# Substitutions in a minibinder against an IF rod domain-containing protein

The target was an IF rod domain-containing protein from Spirurina.

Target sequence: MDQETLNRIDFQNQVQTLLEEIDFMRRVHDQEINELQAMAARDTTPENREYFKNELSSAIRDIRAEYDQICNMNRTDMESWYKLKVQEIQTQSTRQNLEQGYAKEEVKRLRVQLSELRGKLADLEGRNSLLEKQMQELNYQLEDDQRSYEAALNDRDAQIRKMREECQALMMELQMLLDTKQVCQ

Starting binder: SSPSSFFIKLVLKIIRRARILIKEVKKERRSSSGSSSSSKKKIIMQLEIRSSIDYLQISVEIL

A model of the two together, with the target as the first chain:
Amino acid sequence: MDQETLNRIDFQNQVQTLLEEIDFMRRVHDQEINELQAMAARDTTPENREYFKNELSSAIRDIRAEYDQICNMNRTDMESWYKLKVQEIQTQSTRQNLEQGYAKEEVKRLRVQLSELRGKLADLEGRNSLLEKQMQELNYQLEDDQRSYEAALNDRDAQIRKMREECQALMMELQMLLDTKQVCQ
Amino acid sequence: SSPSSFFIKLVLKIIRRARILIKEVKKERRSSSGSSSSSKKKIIMQLEIRSSIDYLQISVEIL
């Protein structure tokens, strides 16, 4: 329940309390009128009442004029108070609408930003996949080159060993020939 | 029917009370607190003034 609704309920309760007090006062008023009428009926002695009637009518006229003035002042005060409260509520409503509008614009900006970041993420994932593929290809080439190099080294080692064996065989053959030459004799 | 001295005294008392209440309501307006207590007090006094006017009008009609 918002603050505006709570304020309205509070004023409604105050109005209801005042209406109940007014009703009670009206009932008291009616009883007092009945008592006055009974009193006047018991006092029937003739008097020169035209003078008093004129004086009472004048007093009533004056009191009514002042009462009307008070009622007008109270109505004017209530209308001014009401206008200020309406302005206050309108200002608060306008501010809340602006805040809501700012929130809506912020959501729109964030959604655009999210879409842009998702696009960048997808692009980066694609680049990463491509680079991983290229790395695999280069690694395969490196392994192949290493195997070729090792095979070439092993082949050369075998050739060197074969030549060393051939040299050794020739050296043995030469020594046998030299040994044969020494014996003839 | 003719008014008695008691009736006249009562009517004069009601006139005096109404005029006092009028002064008090005007005084309360100047002090304007804006509280519900001040507004309630003014409304009660205003109703008492109206009641007094009704009494006085009936009194004139009886005369």

Every structure and binding outcome described here was computed, and none was measured.

## Round 1: Val11Ile and Ala18Trp

Introduced into the binder's first helix, isoleucine in place of Val11 and tryptophan in place of Ala18 gave a severely compromised predicted affinity. Val11 had rested against target Leu56, and Ala18 against target Ile63. The variant could not be placed reliably. Both substitutions added bulk, so crowding was plausible, though neither was tested alone.

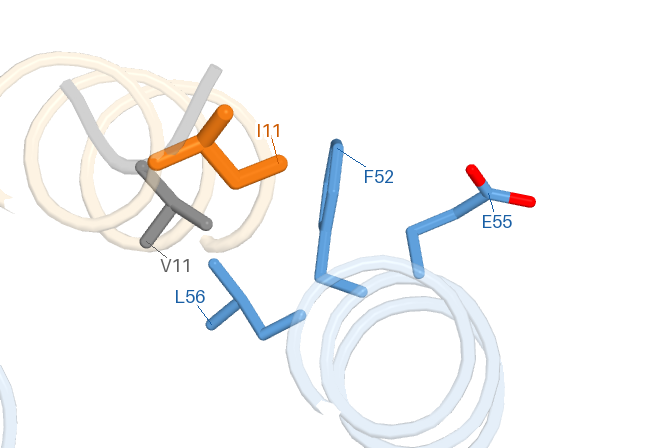
Binder Val11Ile beside target Phe52, Glu55 and Leu56, with the old side chain gray, the new one orange and target residues blue. Only one of the repeated predictions is pictured each time, with dashes for its possible hydrogen bonds; the discussion ignores those that don't recur across predictions.

## Round 2: Arg19Val and Ile22Val

The variant with valine in place of both Arg19 and Ile22 was predicted to bind far less tightly than the baseline, still the starting design. Both first-helix residues had touched target Ile63, and Ile22 also reached target Glu66 and Ile70. No dependable binding arrangement emerged, perhaps because the shorter side chains left this surface poorly covered.

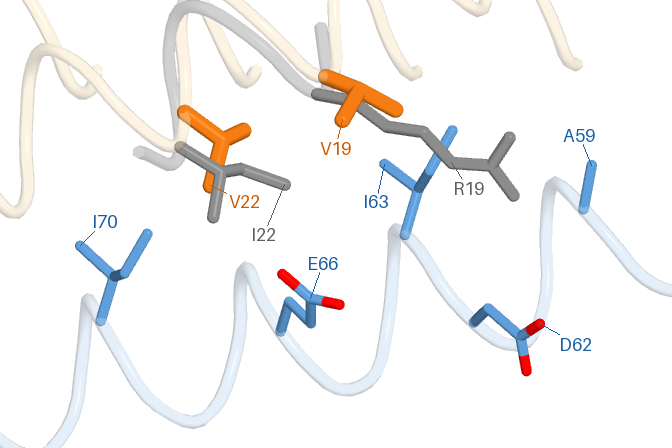
Binder Arg19Val and Ile22Val laid onto the earlier pose, near target Ile63, Glu66 and Ile70.

## Round 3: Lys26Val

With valine in place of Lys26, the binder was expected to bind worse. This first-helix lysine had formed a salt bridge with target Glu66, which a short, uncharged valine cannot do. That loss was a likely cause, although the variant's placement was too uncertain to interpret.

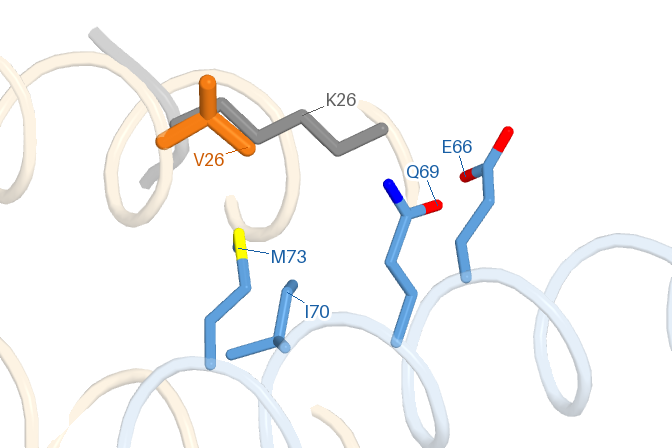
Binder Lys26Val near target Glu66, Gln69, Ile70 and Met73.

## Round 4: Ser39Arg

Introduced into the second helix, arginine in place of Ser39 improved the predicted affinity. Serine had made no consistent contact, whereas arginine reached target Trp81. A long, cationic side chain suits an aromatic ring, which may explain the gain. Elsewhere, binder Leu47 and Ile58 picked up target Leu124 and Met135, while binder Lys40 lost target Leu18 and Glu21. This variant became the baseline.

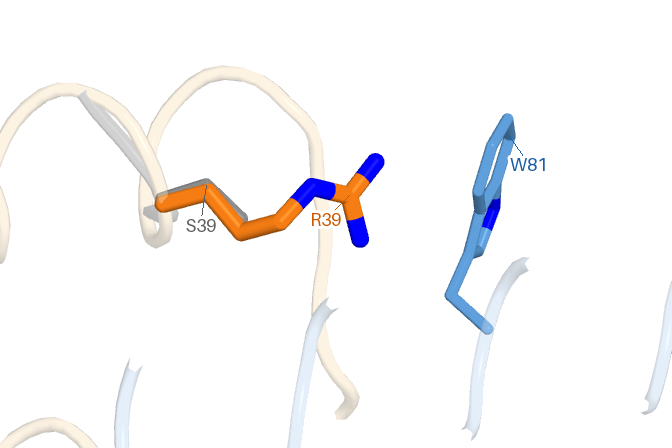
Binder Ser39Arg at target Trp81, with the old binder laid onto the new pose.

## Round 5: Ser51Phe

The variant with phenylalanine in place of Ser51 was predicted to bind about as tightly as the baseline. The second-helix serine had no stable partner, while the ring lay against target Met25, Arg26 and His29. Losses elsewhere, including the salt bridge from binder Lys42 to target Asp77, may have offset the added packing. The substitution was not kept in this round.

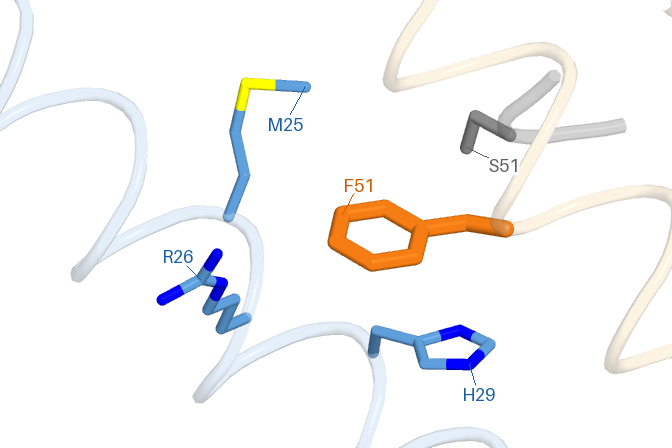
Binder Ser51Phe beside target Met25, Arg26 and His29.

## Round 6: Arg50Glu

With glutamate in place of Arg50, modelled binding was worse. The second-helix arginine had lain against target Tyr67 and Asn128. Glutamate kept Tyr67 and added a hydrogen bond to it, but the binder shifted, losing its salt bridges to target Glu66 and Asp77 and its Arg39 contact with target Trp81. These losses apparently outweighed the new bond, and the baseline stood.

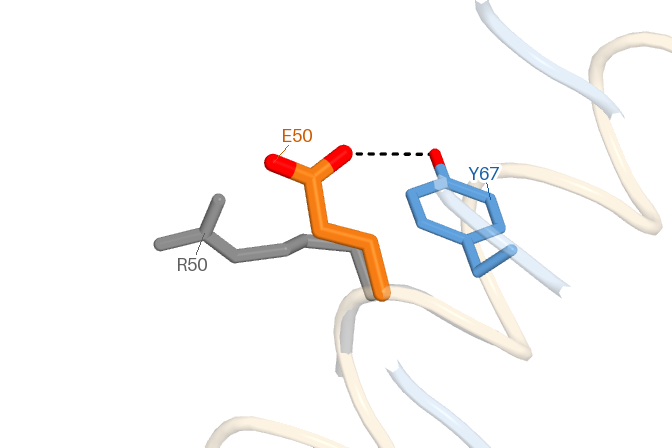
Binder Arg50Glu at target Tyr67, with the old binder laid onto the new pose.

## Round 7: Arg19Val and Glu61Thr

Introduced together, valine in place of Arg19 and threonine in place of Glu61 compromised the predicted affinity. Valine lost arginine's contact with target Ile63. Near the end of the second helix, Glu61 had only grazed target Asn139, and threonine found no lasting partner. Both variants containing Val19 had fared badly, hinting that reach mattered there, but each carried another substitution. The baseline stayed.

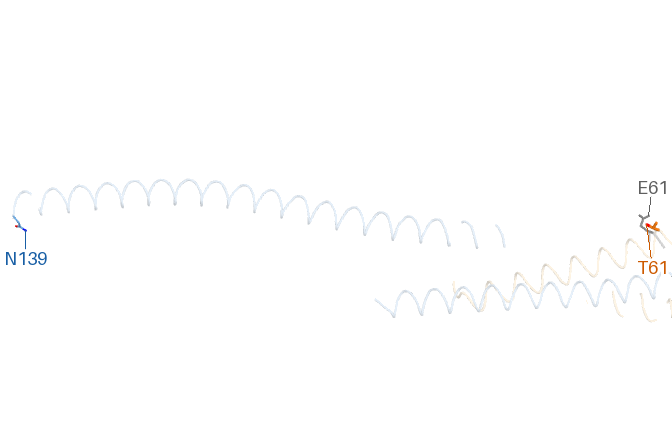
Binder Glu61Thr near target Asn139.

## Round 8: Arg50Glu and Ile53Leu

The variant with glutamate in place of Arg50 and leucine in place of Ile53 was predicted to bind less tightly than the baseline. Leucine kept the second-helix isoleucine's partners, target Ile63, Arg64 and Tyr67. Glutamate again hydrogen-bonded to Tyr67, and the binder again moved. Since Glu50 alone had been unfavorable, it could account for the decline. Neither substitution was kept.

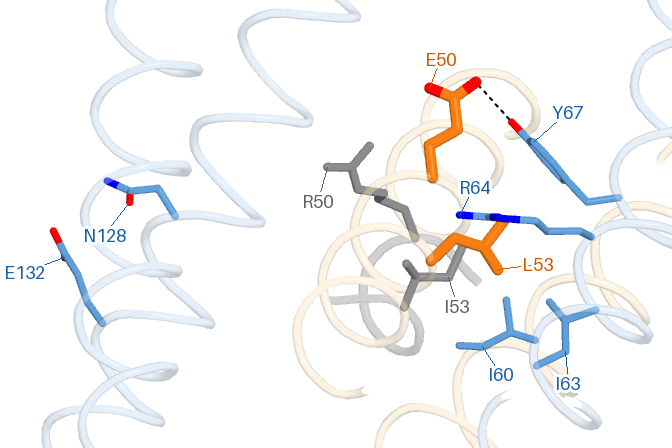
Binder Arg50Glu and Ile53Leu near target Ile63, Arg64, Tyr67 and Asn128.

## Round 9: Ile8Lys and Ser51Phe

With lysine in place of Ile8 and phenylalanine in place of Ser51, the binder was expected to bind better. In the first helix, lysine preserved isoleucine's packing on target Phe52 and added a salt bridge to target Glu47, as its hydrocarbon stem and charged tip allow. Phe51 again covered target Met25, Arg26 and His29. Because Phe51 alone had been neutral, the gain probably came from Lys8 or from the pairing. Both entered the baseline.

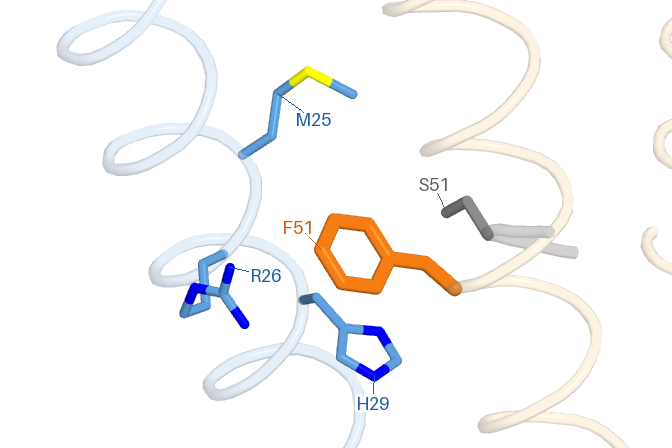
Binder Ser51Phe against target Met25, Arg26 and His29.

## Round 10: Lys8Thr and Ala18Lys

Introduced into this baseline, threonine in place of Lys8 and lysine in place of Ala18 sharply lowered the predicted affinity. Threonine lost the bridge to target Glu47 and only brushed target Phe52, while Lys18 gave up alanine's contact with target Ile63. The binder shifted, and its Lys26 parted from target Glu66. Either substitution could have been responsible, and both were dropped.

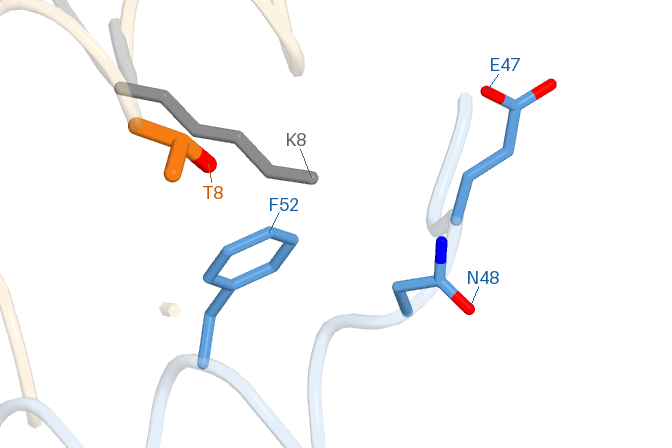
Binder Lys8Thr near target Glu47, Asn48 and Phe52.

## Round 11: Ile22Tyr and Leu63Phe

The variant with tyrosine in place of Ile22 and phenylalanine in place of Leu63 was predicted to bind far less tightly than the baseline. Binder Ile22 had fitted against target Ile63, Glu66 and Ile70, and the binder's terminal Leu63 against target Arg49, Phe52 and Lys53. One or both rings may have been too bulky, but no reliable complex was obtained to show it. Neither was retained.

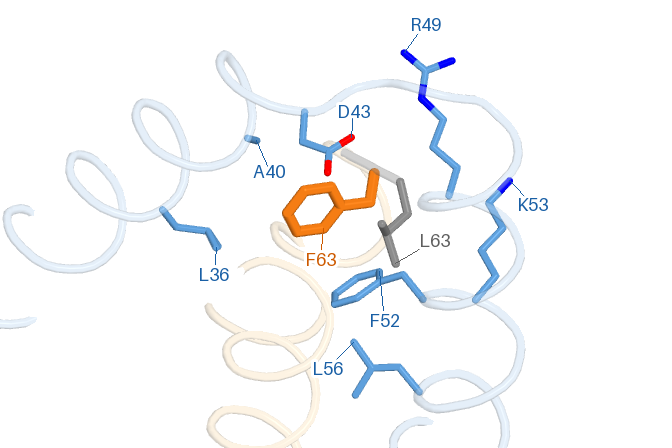
Binder Leu63Phe near target Arg49, Phe52 and Lys53.

## Round 12: Pro3Ile

With isoleucine in place of Pro3, the binder was expected to bind about equally well. At the start of the first helix, proline had touched target Asp43, whereas isoleucine only skimmed target Met39 and Arg42. This edge position seemed to contribute little, and proline stayed.

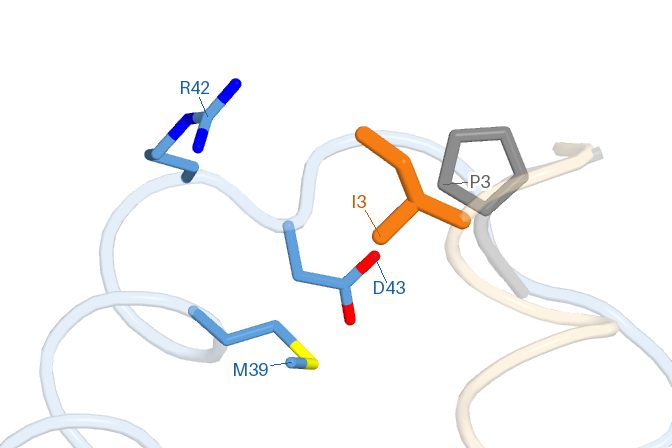
Binder Pro3Ile near target Met39, Arg42 and Asp43.

## Round 13: Ala18Lys and Ile58Thr

Introduced together, lysine in place of Ala18 and threonine in place of Ile58 greatly compromised the predicted affinity. Lys18 left target Ile63 for faint contact with target Leu56 and Ala59, and the binder's Phe7, Ile15 and Arg19 also lost packing. In the second helix, Thr58 still touched target Ile33 and Leu36, though with less nonpolar surface. Every variant enlarging Ala18 had fared very poorly, suggesting limited room, although none isolated that change. The baseline held.

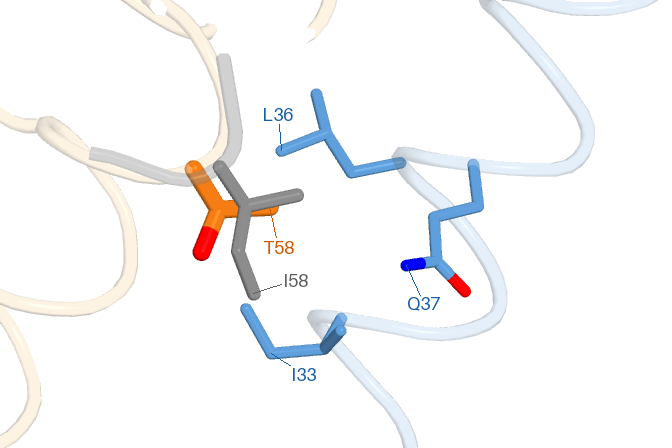
Binder Ile58Thr beside target Ile33, Leu36 and Gln37.

## Round 14: Gly34Asn and Tyr55Lys

The variant with asparagine in place of Gly34 and lysine in place of Tyr55 was predicted to bind more tightly than the baseline. In the loop between the helices, Asn34 reached target Trp81, where glycine had made no regular contact. In the second helix, Tyr55 had packed against target Glu32, Ile33 and Leu36. Lysine lay along target His29 and Ile33 and formed a salt bridge with Glu32. Either substitution could have helped, and both were carried forward.

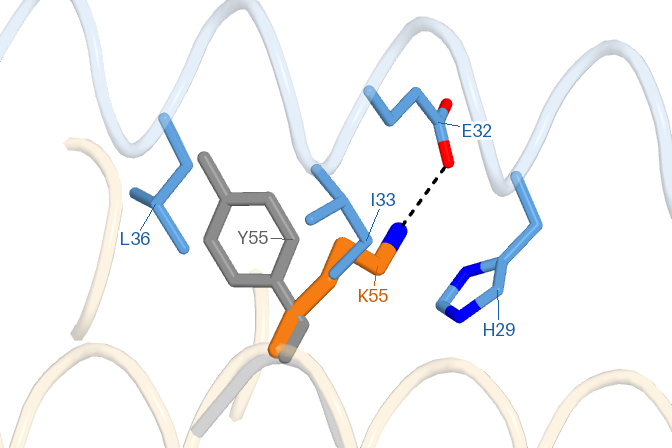
Binder Tyr55Lys near target His29, Glu32, Ile33 and Leu36, with the old binder laid onto the new pose.

## Round 15: Ser1Asn and Lys26Arg

With asparagine in place of Ser1 and arginine in place of Lys26, modelled binding was about the same. Neither residue at the binder's first position engaged the target. Arg26 kept the bridge to target Glu66 and added a hydrogen bond to target Gln69, while binder Arg39 lost target Trp81. Set beside Val26, this suggested that a long, positive side chain mattered at position 26. Neither substitution was adopted.

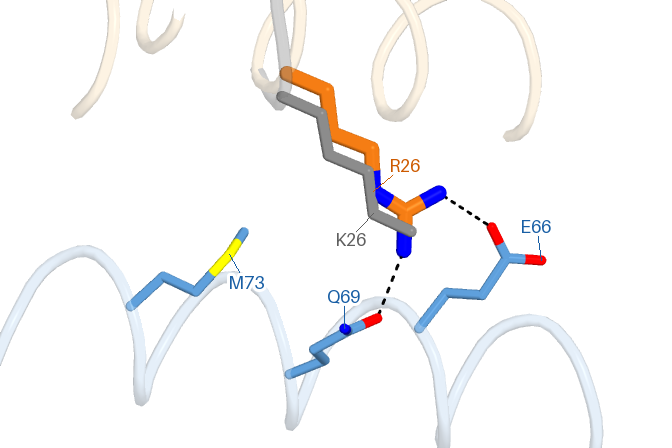
Binder Lys26Arg near target Glu66, Gln69 and Met73.

## The final design

The best design came from round 14 and carried Lys8, Asn34, Arg39, Phe51 and Lys55. It was predicted to bind far better than the starting binder, with a confidently modelled interface.

Final binder: SSPSSFFKKLVLKIIRRARILIKEVKKERRSSSNSSSSRKKKIIMQLEIRFSIDKLQISVEIL

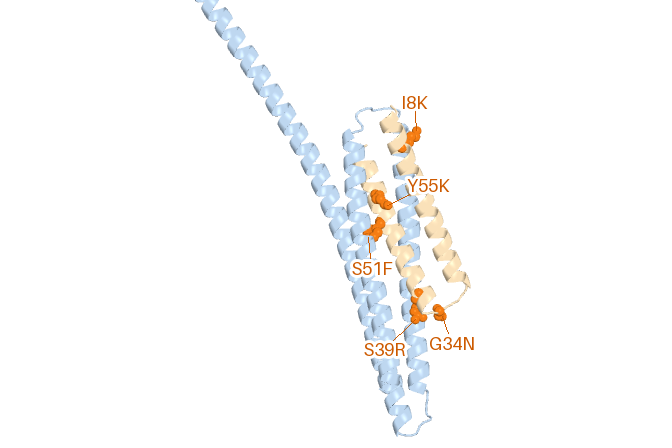
The final complex, with the target pale blue, the binder pale orange and side chains that differ from the start as orange spheres.

## What the predictions favor against this target

The predictions favored nonpolar packing along both binder helices. In the first, Phe7, Val11, Ile15, Ala18 and Ile22 covered target residues from Leu36 to Ile70. In the second, Ile44, Leu47 and Phe51 met target Met25, Ile53 met target Ile63 and Tyr67, and Ile58 met target Ile33 and Leu36. Many of these positions were never varied.

Long, positive side chains suited the surrounding sites: binder Lys26 at target Glu66, Arg29 at target Asp77, Lys55 at target Glu32 and Arg39 at target Trp81. Binder Lys8 also belonged to an improved variant, although the final model showed only its packing on target Phe52, without the salt bridge.

The predictions argued most directly against valine at binder position 26 and glutamate at 50. Paired substitutions also suggested keeping position 18 small, position 19 long and position 22 an isoleucine. Added contacts alone, as with Phe51, did not ensure tighter predicted binding.